Nanobody variants against a DUF982 domain-containing protein

The target was a DUF982 domain-containing protein from Hyphomicrobiales.

Target sequence: MWFQPPVSVMTDKPGLSISISSVERAAEQLLTWQESGPKWRLAVAACLDALGGKGTPDQARAAFVDAAKECGMWLGG

Starting nanobody, numbered sequentially along the chain: QLQLVESGGGLVQAGGSMRLSCAASRNIPDDLFGWHRQAPGKQRELVAKILAHLTHYADSVKGRFTISRDNTKNTVYLQMNSLKVEDTAVYYCAAFDAYRDEEYWGQGTQVTVSS

In silico complex, binder last:
């Protein structure tokens, strides 16, 4: 389930980033984060909705961006 | 309300295998599930997570442990292969219901790996 533009996020390795263009990859990235703040919880729900056909990839993307900003991992997109 | 019950723990030789089960009291397709473990004198640590068909593993267990789910049985599994003495811990099942913003934990099951 693809979305655009891609979302760029930091990794646990300094100076390395990754580009996320799908709901599946966004959900995988959420699973790697230790944060469980309100935006992270909403992003999990939005990804579940999209994967289950109850939401759109763009809704999941928006929530994922908010979660990335919340935990300080967002770089662009 | 979600109740989680772990089973399948016990004593196993190093190099052996064991499967843990976490039975949930309701349908689990919307829940994030995880296995955590706590060894004596250590902090609880993440072992594996599953969300829908997507999985994530701690580096220390990658390639040896597999998390899976069977939604027809409302059960999450942890298959543990190539067990090491350092895998000895109490293993806890946890679930996060993102829609209710609720977190649930089981009581734990002991895994002891002997050399």
């Amino acid at each position: 389930m693809w979305f655009q533009p891609p979302v760029s996020v930091m990794t646990d390795k300094p100076g390395l980033s990754i580009s996320i263009s799908s709901v599946e990859r966004a959900a995988e990235q959420l699973l790697t984060w230790q944060e469980s703040g309100p935006k992270w919880r909403l992003a999990v729900a939005a990804c579940l909705d999209a994967l289950g056909g109850k939401g759109t990839p763009d809704q999941a993307r928006a929530a994922f961006v908010d979660a990335a900003k919340e935990c300080g991992m967002w770089l662009g997109g | 309300q979600l109740q989680l019950v772990e089973s399948g723990g016990g004593l196993v030789q190093a190099g052996g295998s064991m499967r843990l089960s976490c039975a949930a009291s309701r349908n689990i397709p919307d829940d994030l599930f995880g296995w955590h473990r706590q060894a004596p004198g250590k902090q609880r640590e993440l072992v594996a997570k599953i969300l829908a068909h997507l999985t994530h593993y701690a580096d220390s267990v990658k390639g040896r442990f597999t998390i899976s789910r069977d939604n027809t049985k409302n059960t999450v599994y942890l298959q543990m292969n190539s067990l090491k003495v350092e895998d000895t811990a109490v293993y806890y099942c946890a679930a996060f219901d993102a829609y209710r913003d609720e977190e649930y934990w089981g009581q734990g099951t002991q895994v002891t790996v002997s050399s």

Nothing was measured in the lab: all structures were predicted, and each effect was judged from the computed interface.

1. The first mutant combined L32V in CDR1 with Y99F and D101G in CDR3, and it ranked lower than the starting design, which served as the template. In the template, Leu32 lay against target Trp40, Tyr99 hydrogen-bonded to target Asp49, and Asp101 formed a salt bridge with target Arg41. The mutant could not be placed reliably. Its shorter side chain at 32, missing hydroxyl and missing charge may each have contributed.

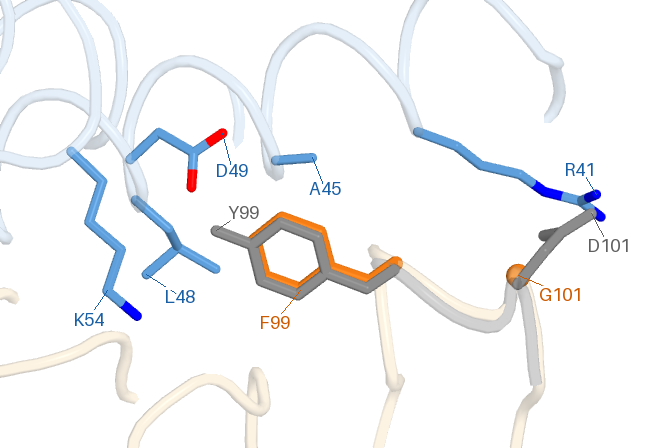
Y99F and D101G near target Arg41, Ala45, Leu48 and Asp49, with old side chains in gray, new ones in orange and target residues in blue. Dashes in these pictures mark polar contacts in a single prediction; only those that persist from model to model count as bonds in the text.

2. With L32W in CDR1 and K49L and L51W in CDR2, computed binding went down sharply. Binder Lys49 had donated a hydrogen bond to the backbone of target Leu31, which a leucine side chain cannot do. Binder Leu32 and Leu51 had covered a hydrophobic patch made of target Leu31, Trp40, Val44 and Leu48. Tryptophans may have been too bulky there, but no dependable pose emerged to show it.

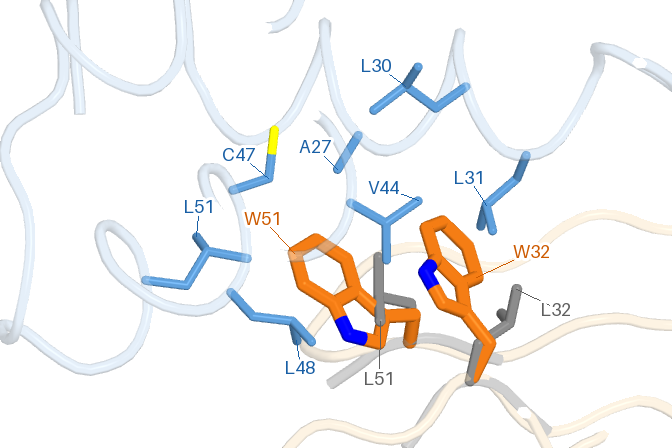
L51W and L32W, overlaid on the template's pose, near target Leu31, Val44 and Leu48.

3. D30K in CDR1 ranked level with the template and was not kept. Aspartate and lysine alike only grazed target Leu48 and Lys54, which suggests that charge mattered little at this edge of the site. Binder Lys49 lost its packing against target Leu31 at no evident cost.

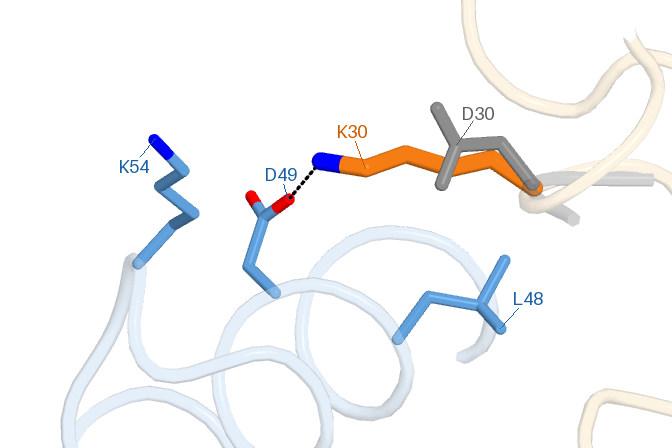
D30K beside target Leu48, Asp49 and Lys54.

4. A mutant carrying P29A and L32W in CDR1 and L54H in CDR2 came out far behind in the prediction. Binder Pro29 had made no lasting contact, while Leu32 had met target Trp40 and Leu54 had rested on target Ala27 and Glu28. The new pose was uncertain. A looser CDR1, a crowded tryptophan or a more polar residue at 54 could each have been responsible.

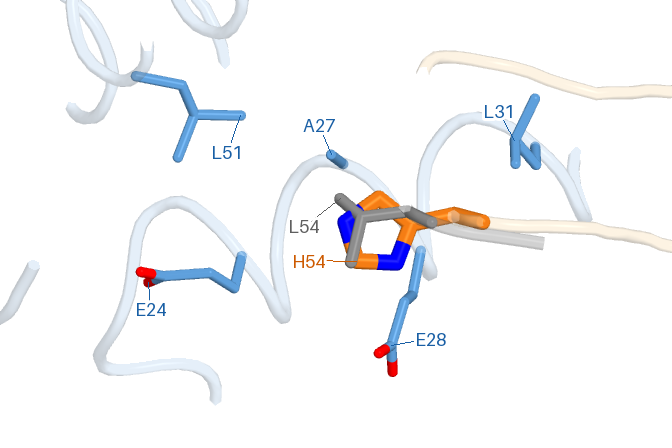
L54H near target Glu24, Ala27 and Glu28.

5. K49Q and H56T in CDR2, together with Y99N in CDR3, ranked much lower. Binder Lys49 and His56 had both touched target Leu31, with His56 also reaching Thr32, and the ring of binder Tyr99 had lain across target Ala45, Leu48 and Asp49. All the replacements were shorter and polar, so they probably covered less of these helices, although the model found no clear placement.

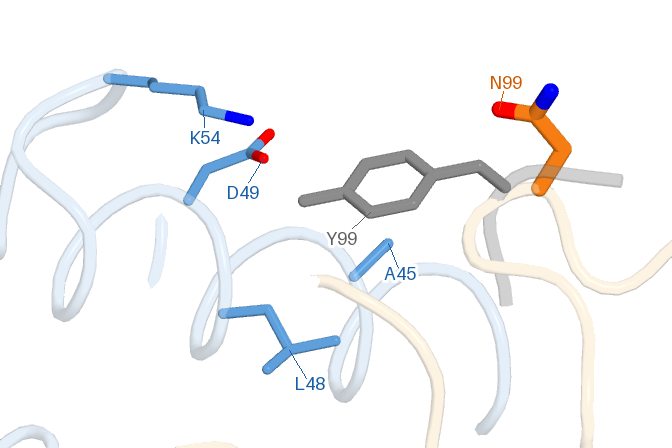
Y99N beside target Ala45, Leu48 and Asp49.

6. H56Y left computed binding essentially unchanged, and the template kept its histidine. Tyrosine lay against the same target residues, Leu31 and Thr32. Either flat ring seemed sufficient at this CDR2 position, and the larger one found no new partner.

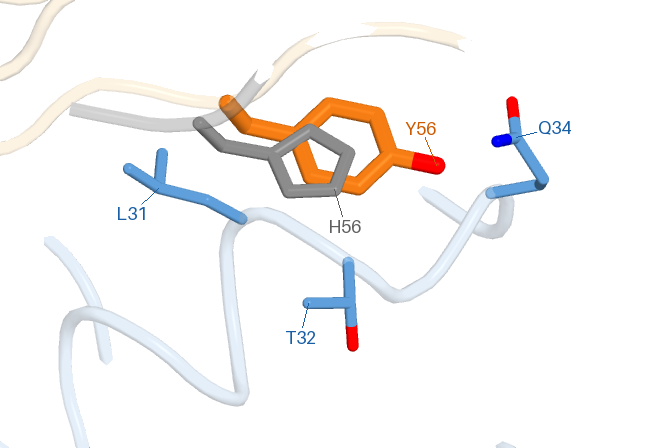
H56Y beside target Leu31, Thr32 and Gln34.

7. The single CDR2 substitution L54K sent computed binding far down. Leucine had packed against target Ala27 and Glu28, whereas the lysine mutant had no trustworthy pose. A positive charge might look well suited to nearby target Glu24 and Glu28, but the result suggests that this helix face needed nonpolar cover more than a countercharge.

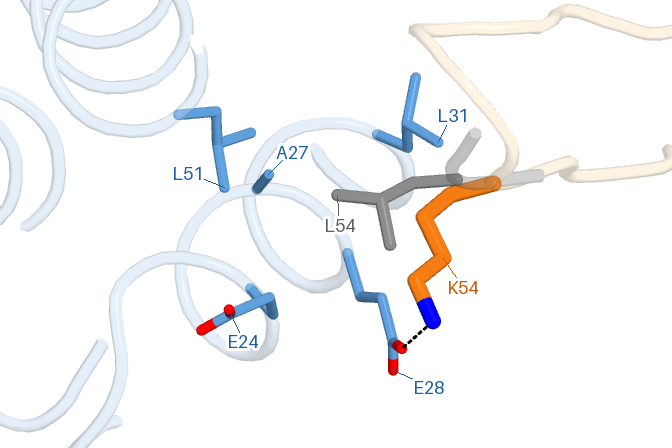
L54K near target Glu24, Ala27 and Glu28.

8. Combining D30L and L32Y in CDR1 with D101K in CDR3 put the mutant behind in the prediction. Its placement was unresolved, but lysine would have set a positive charge where Asp101 had paired with target Arg41, making repulsion plausible. Tyrosine also added bulk where Leu32 had met target Trp40. Binder Asp30 had made only glancing contact, though no substitution's share could be separated.

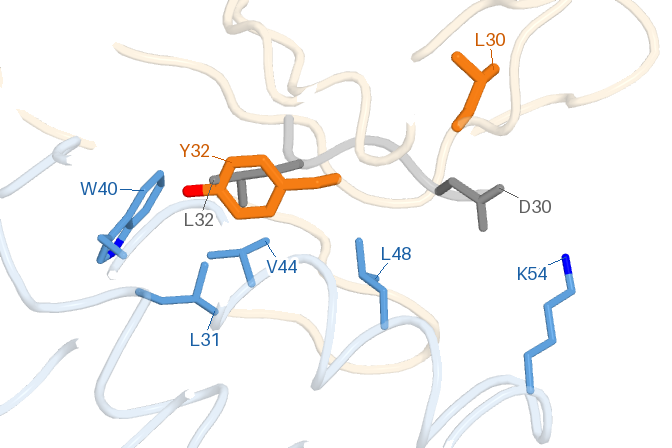
L32Y and D30L near target Leu31, Trp40, Leu48 and Lys54.

9. The mutant with L54F in CDR2 and F96T and A98G in CDR3 ranked lower. Binder Phe96 had lain against target Trp40 and Arg41, and Ala98 against target Val44 and Ala45. Removing the ring and the methyl group probably thinned this packing, and glycine may have loosened the loop. Without a reliable pose, the fit of Phe54 over target Ala27 and Glu28 could not be judged.

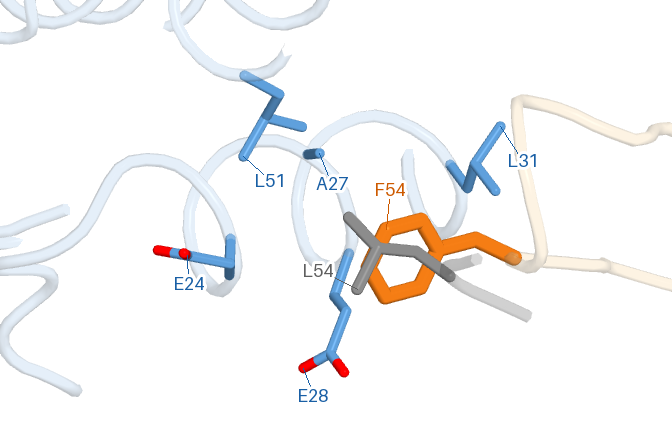
L54F near target Glu24, Ala27 and Glu28.

10. L51I, alone in CDR2, came out far behind in the prediction. Binder Leu51 had sat among target Leu31, Val44 and Leu48, bridging two helices, and the mutant could not be docked with confidence. Isoleucine is equally large and similarly hydrophobic but branches closer to the backbone, so this site appeared to select for shape.

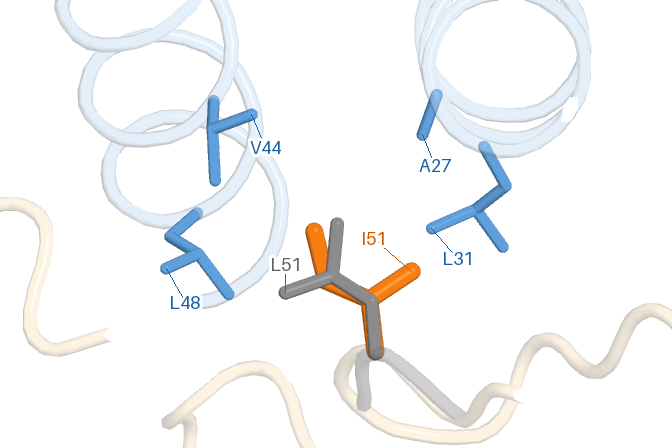
L51I among target Ala27, Leu31, Val44 and Leu48.

11. With E103D in CDR3, computed binding went up sharply, and this mutant became the template. Glu103 had held no steady contact, whereas Asp103 formed a salt bridge with target Arg41. Elsewhere, binder Lys49 gained a hydrogen bond to the backbone of target Trp33. The shorter, less flexible acid may have held its charge in a better position and helped the whole nanobody settle.

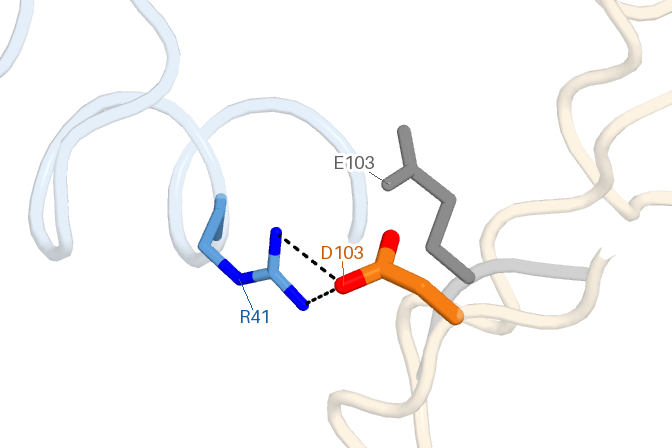
E103D beside target Arg41.

12. E102R, at the neighboring CDR3 position, ranked much lower than the new template. Both side chains only brushed target Arg41, and binder Tyr99 lost its packing on target Ala45. These small contact changes hardly explain the drop. One possibility is that a positive charge between binder Asp101 and Asp103 weakened the loop's attraction to the target arginine.

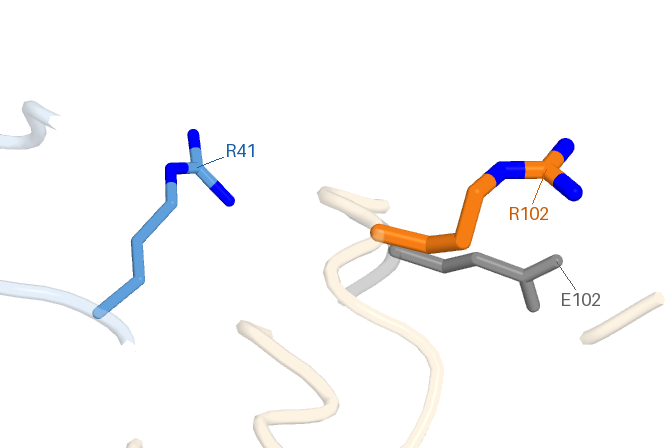
E102R beside target Arg41.

13. Computed binding went down with F33M in CDR1. Neither phenylalanine nor methionine made steady contact with the target, so the contacts do not explain the result. An indirect effect on the nanobody's own structure is possible.

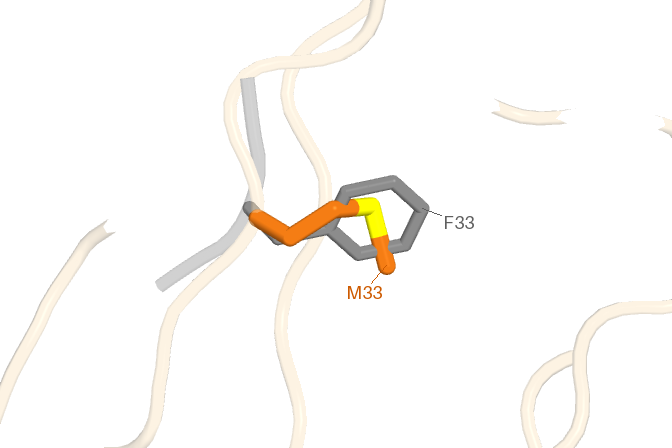
F33M, with no target residue close enough to be drawn.

14. F33I in CDR1, with A52L and L54F in CDR2, came out ahead in the prediction, and all three substitutions entered the template. Leu52 reached target Leu48, where alanine had made no stable contact. Phe54 covered target Glu24, Ala27 and Glu28, as leucine had in the preceding template, while Ile33 stayed off the interface. Added hydrophobic cover plausibly outweighed the loss of binder Tyr99's contact with target Ala45, but no single substitution could be credited.

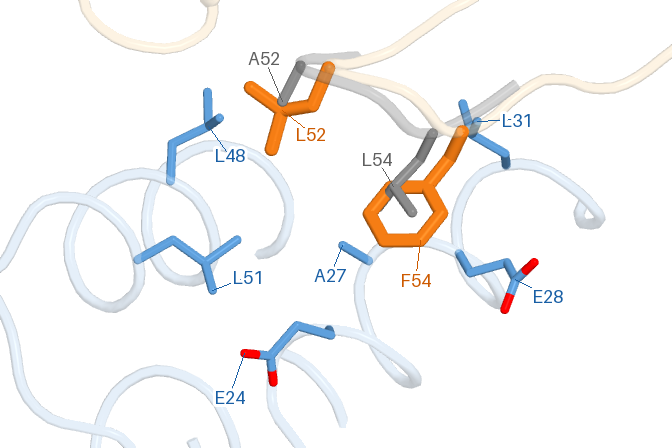
L54F and A52L near target Glu24, Ala27, Glu28 and Leu48.

15. D103L in CDR3 ranked lower than this template. The salt bridge from position 103 to target Arg41 disappeared, and leucine found no partner. Binder Lys49 also lost its bond to the target Trp33 backbone, and Phe96 came away from target Val44. New packing of binder Tyr99 on target Ala45 and Asp101 on target Arg41 did not compensate, which supports a role for the negative charge at 103.

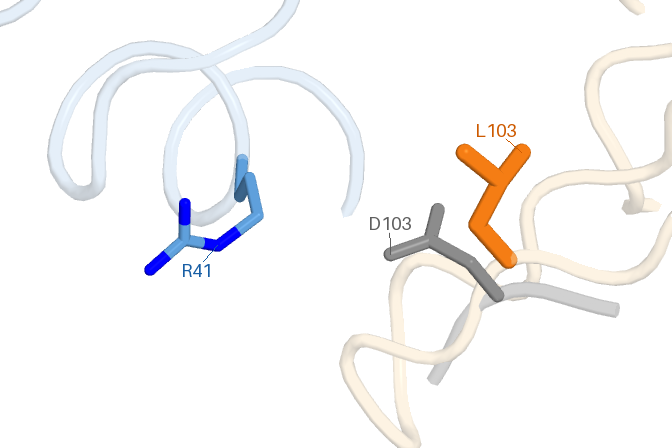
D103L beside target Arg41.

16. When K49V and L52V in CDR2 were joined by A98M in CDR3, computed binding went far down. Valine could not reproduce the hydrogen bonds from Lys49 to the backbone of target Leu31 and Trp33, and at 52 it offered less reach toward target Leu48. Methionine may have overfilled the space where Ala98 had met target Val44 and Ala45. The pose was too uncertain to check these explanations.

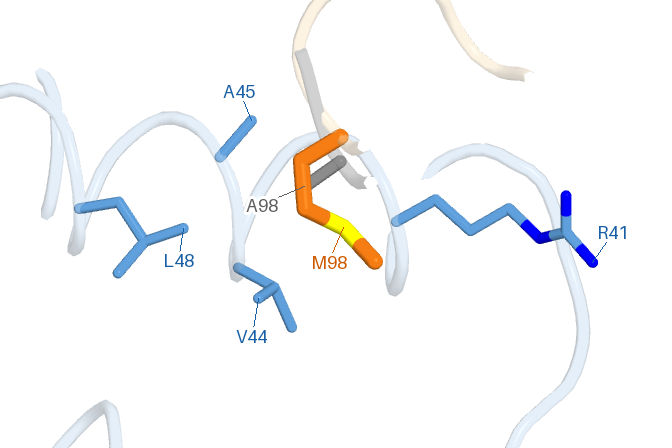
A98M near target Arg41, Val44, Ala45 and Leu48.

17. L32V in CDR1, with A98F and Y99L in CDR3, finished far behind in the prediction. Val32 only skimmed target Leu31, Glu35 and Trp40, and Leu99 lost the tyrosine's packing on target Leu48 and its hydrogen bonds to Asp49. Phe98 lay against target Trp40, Arg41 and Val44, leaving Ala45. The interface appeared to shift: binder Lys49 gained a salt bridge with target Glu35, while binder Leu51 and Phe96 left target Val44 and Asp103 parted from target Arg41.

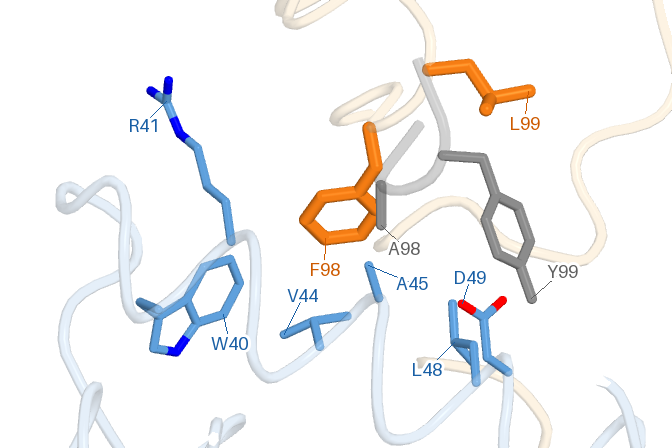
A98F and Y99L near target Trp40, Arg41, Val44, Leu48 and Asp49.

18. The mutant with K49R and L51A in CDR2 and D103E in CDR3 ranked much lower. Arg49 kept the backbone hydrogen bonds and now packed on target Trp40, and Glu103 did pair with target Arg41 here. Ala51, however, retained only target Leu48, giving up Leu31 and Val44. Binder Asp30, Leu32 and Phe96 lost contacts while Phe54 and Ala98 gained some. An underfilled hydrophobic center is a plausible cause, although L51A was not tested alone.

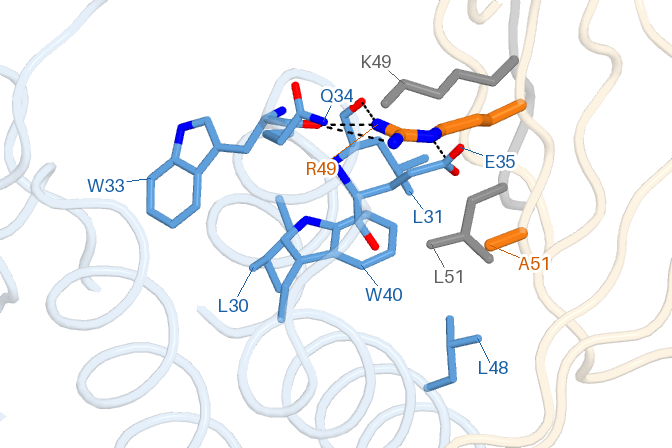
K49R and L51A near target Leu31, Trp33, Trp40 and Leu48.

The best design overall was mutant 14, which carried F33I, A52L, L54F and E103D. It ranked far higher than the starting nanobody, and its interface was predicted with confidence.

Final sequence: QLQLVESGGGLVQAGGSMRLSCAASRNIPDDLIGWHRQAPGKQRELVAKILLHFTHYADSVKGRFTISRDNTKNTVYLQMNSLKVEDTAVYYCAAFDAYRDEDYWGQGTQVTVSS

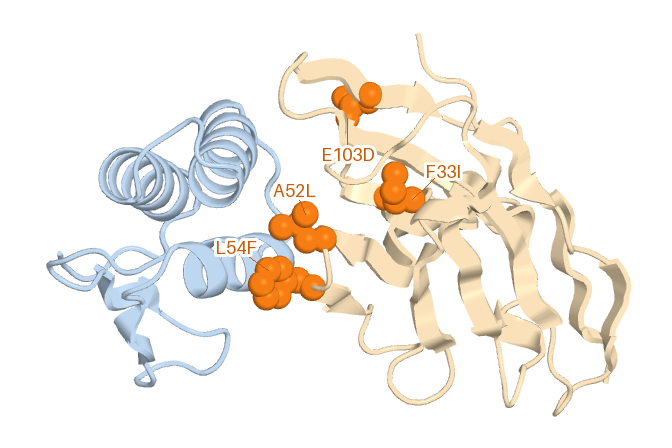
The final complex, with the target in pale blue, the binder in pale orange and side chains that differ from the start as orange spheres.

The predictions favored a binder that laid closely fitted hydrophobic side chains over target Leu31, Trp40, Val44 and Leu48. Binder Leu51 sat at the center, where even isoleucine was strongly disfavored. Around it, the best design used leucines at 32 and 52, phenylalanine at 96 and a small alanine at 98, though the evidence for these came from combined substitutions. Position 54 suited leucine or phenylalanine despite the nearby target glutamates, and position 56 accepted either a histidine or a tyrosine ring.

Around that core, the predictions favored a long hydrogen-bond donor at binder position 49 for the backbone of target Leu31 and Trp33, a tyrosine at 99 for target Asp49, and an acidic stretch from 101 to 103 near target Arg41. Aspartate at 103 gave the clearest isolated gain in computed binding. The predictions disfavored positive charge at 54 or in the acidic stretch and methionine at 33, as well as combinations that resized 32, 51 or 98 or removed the Lys49 and Tyr99 hydrogen bonds.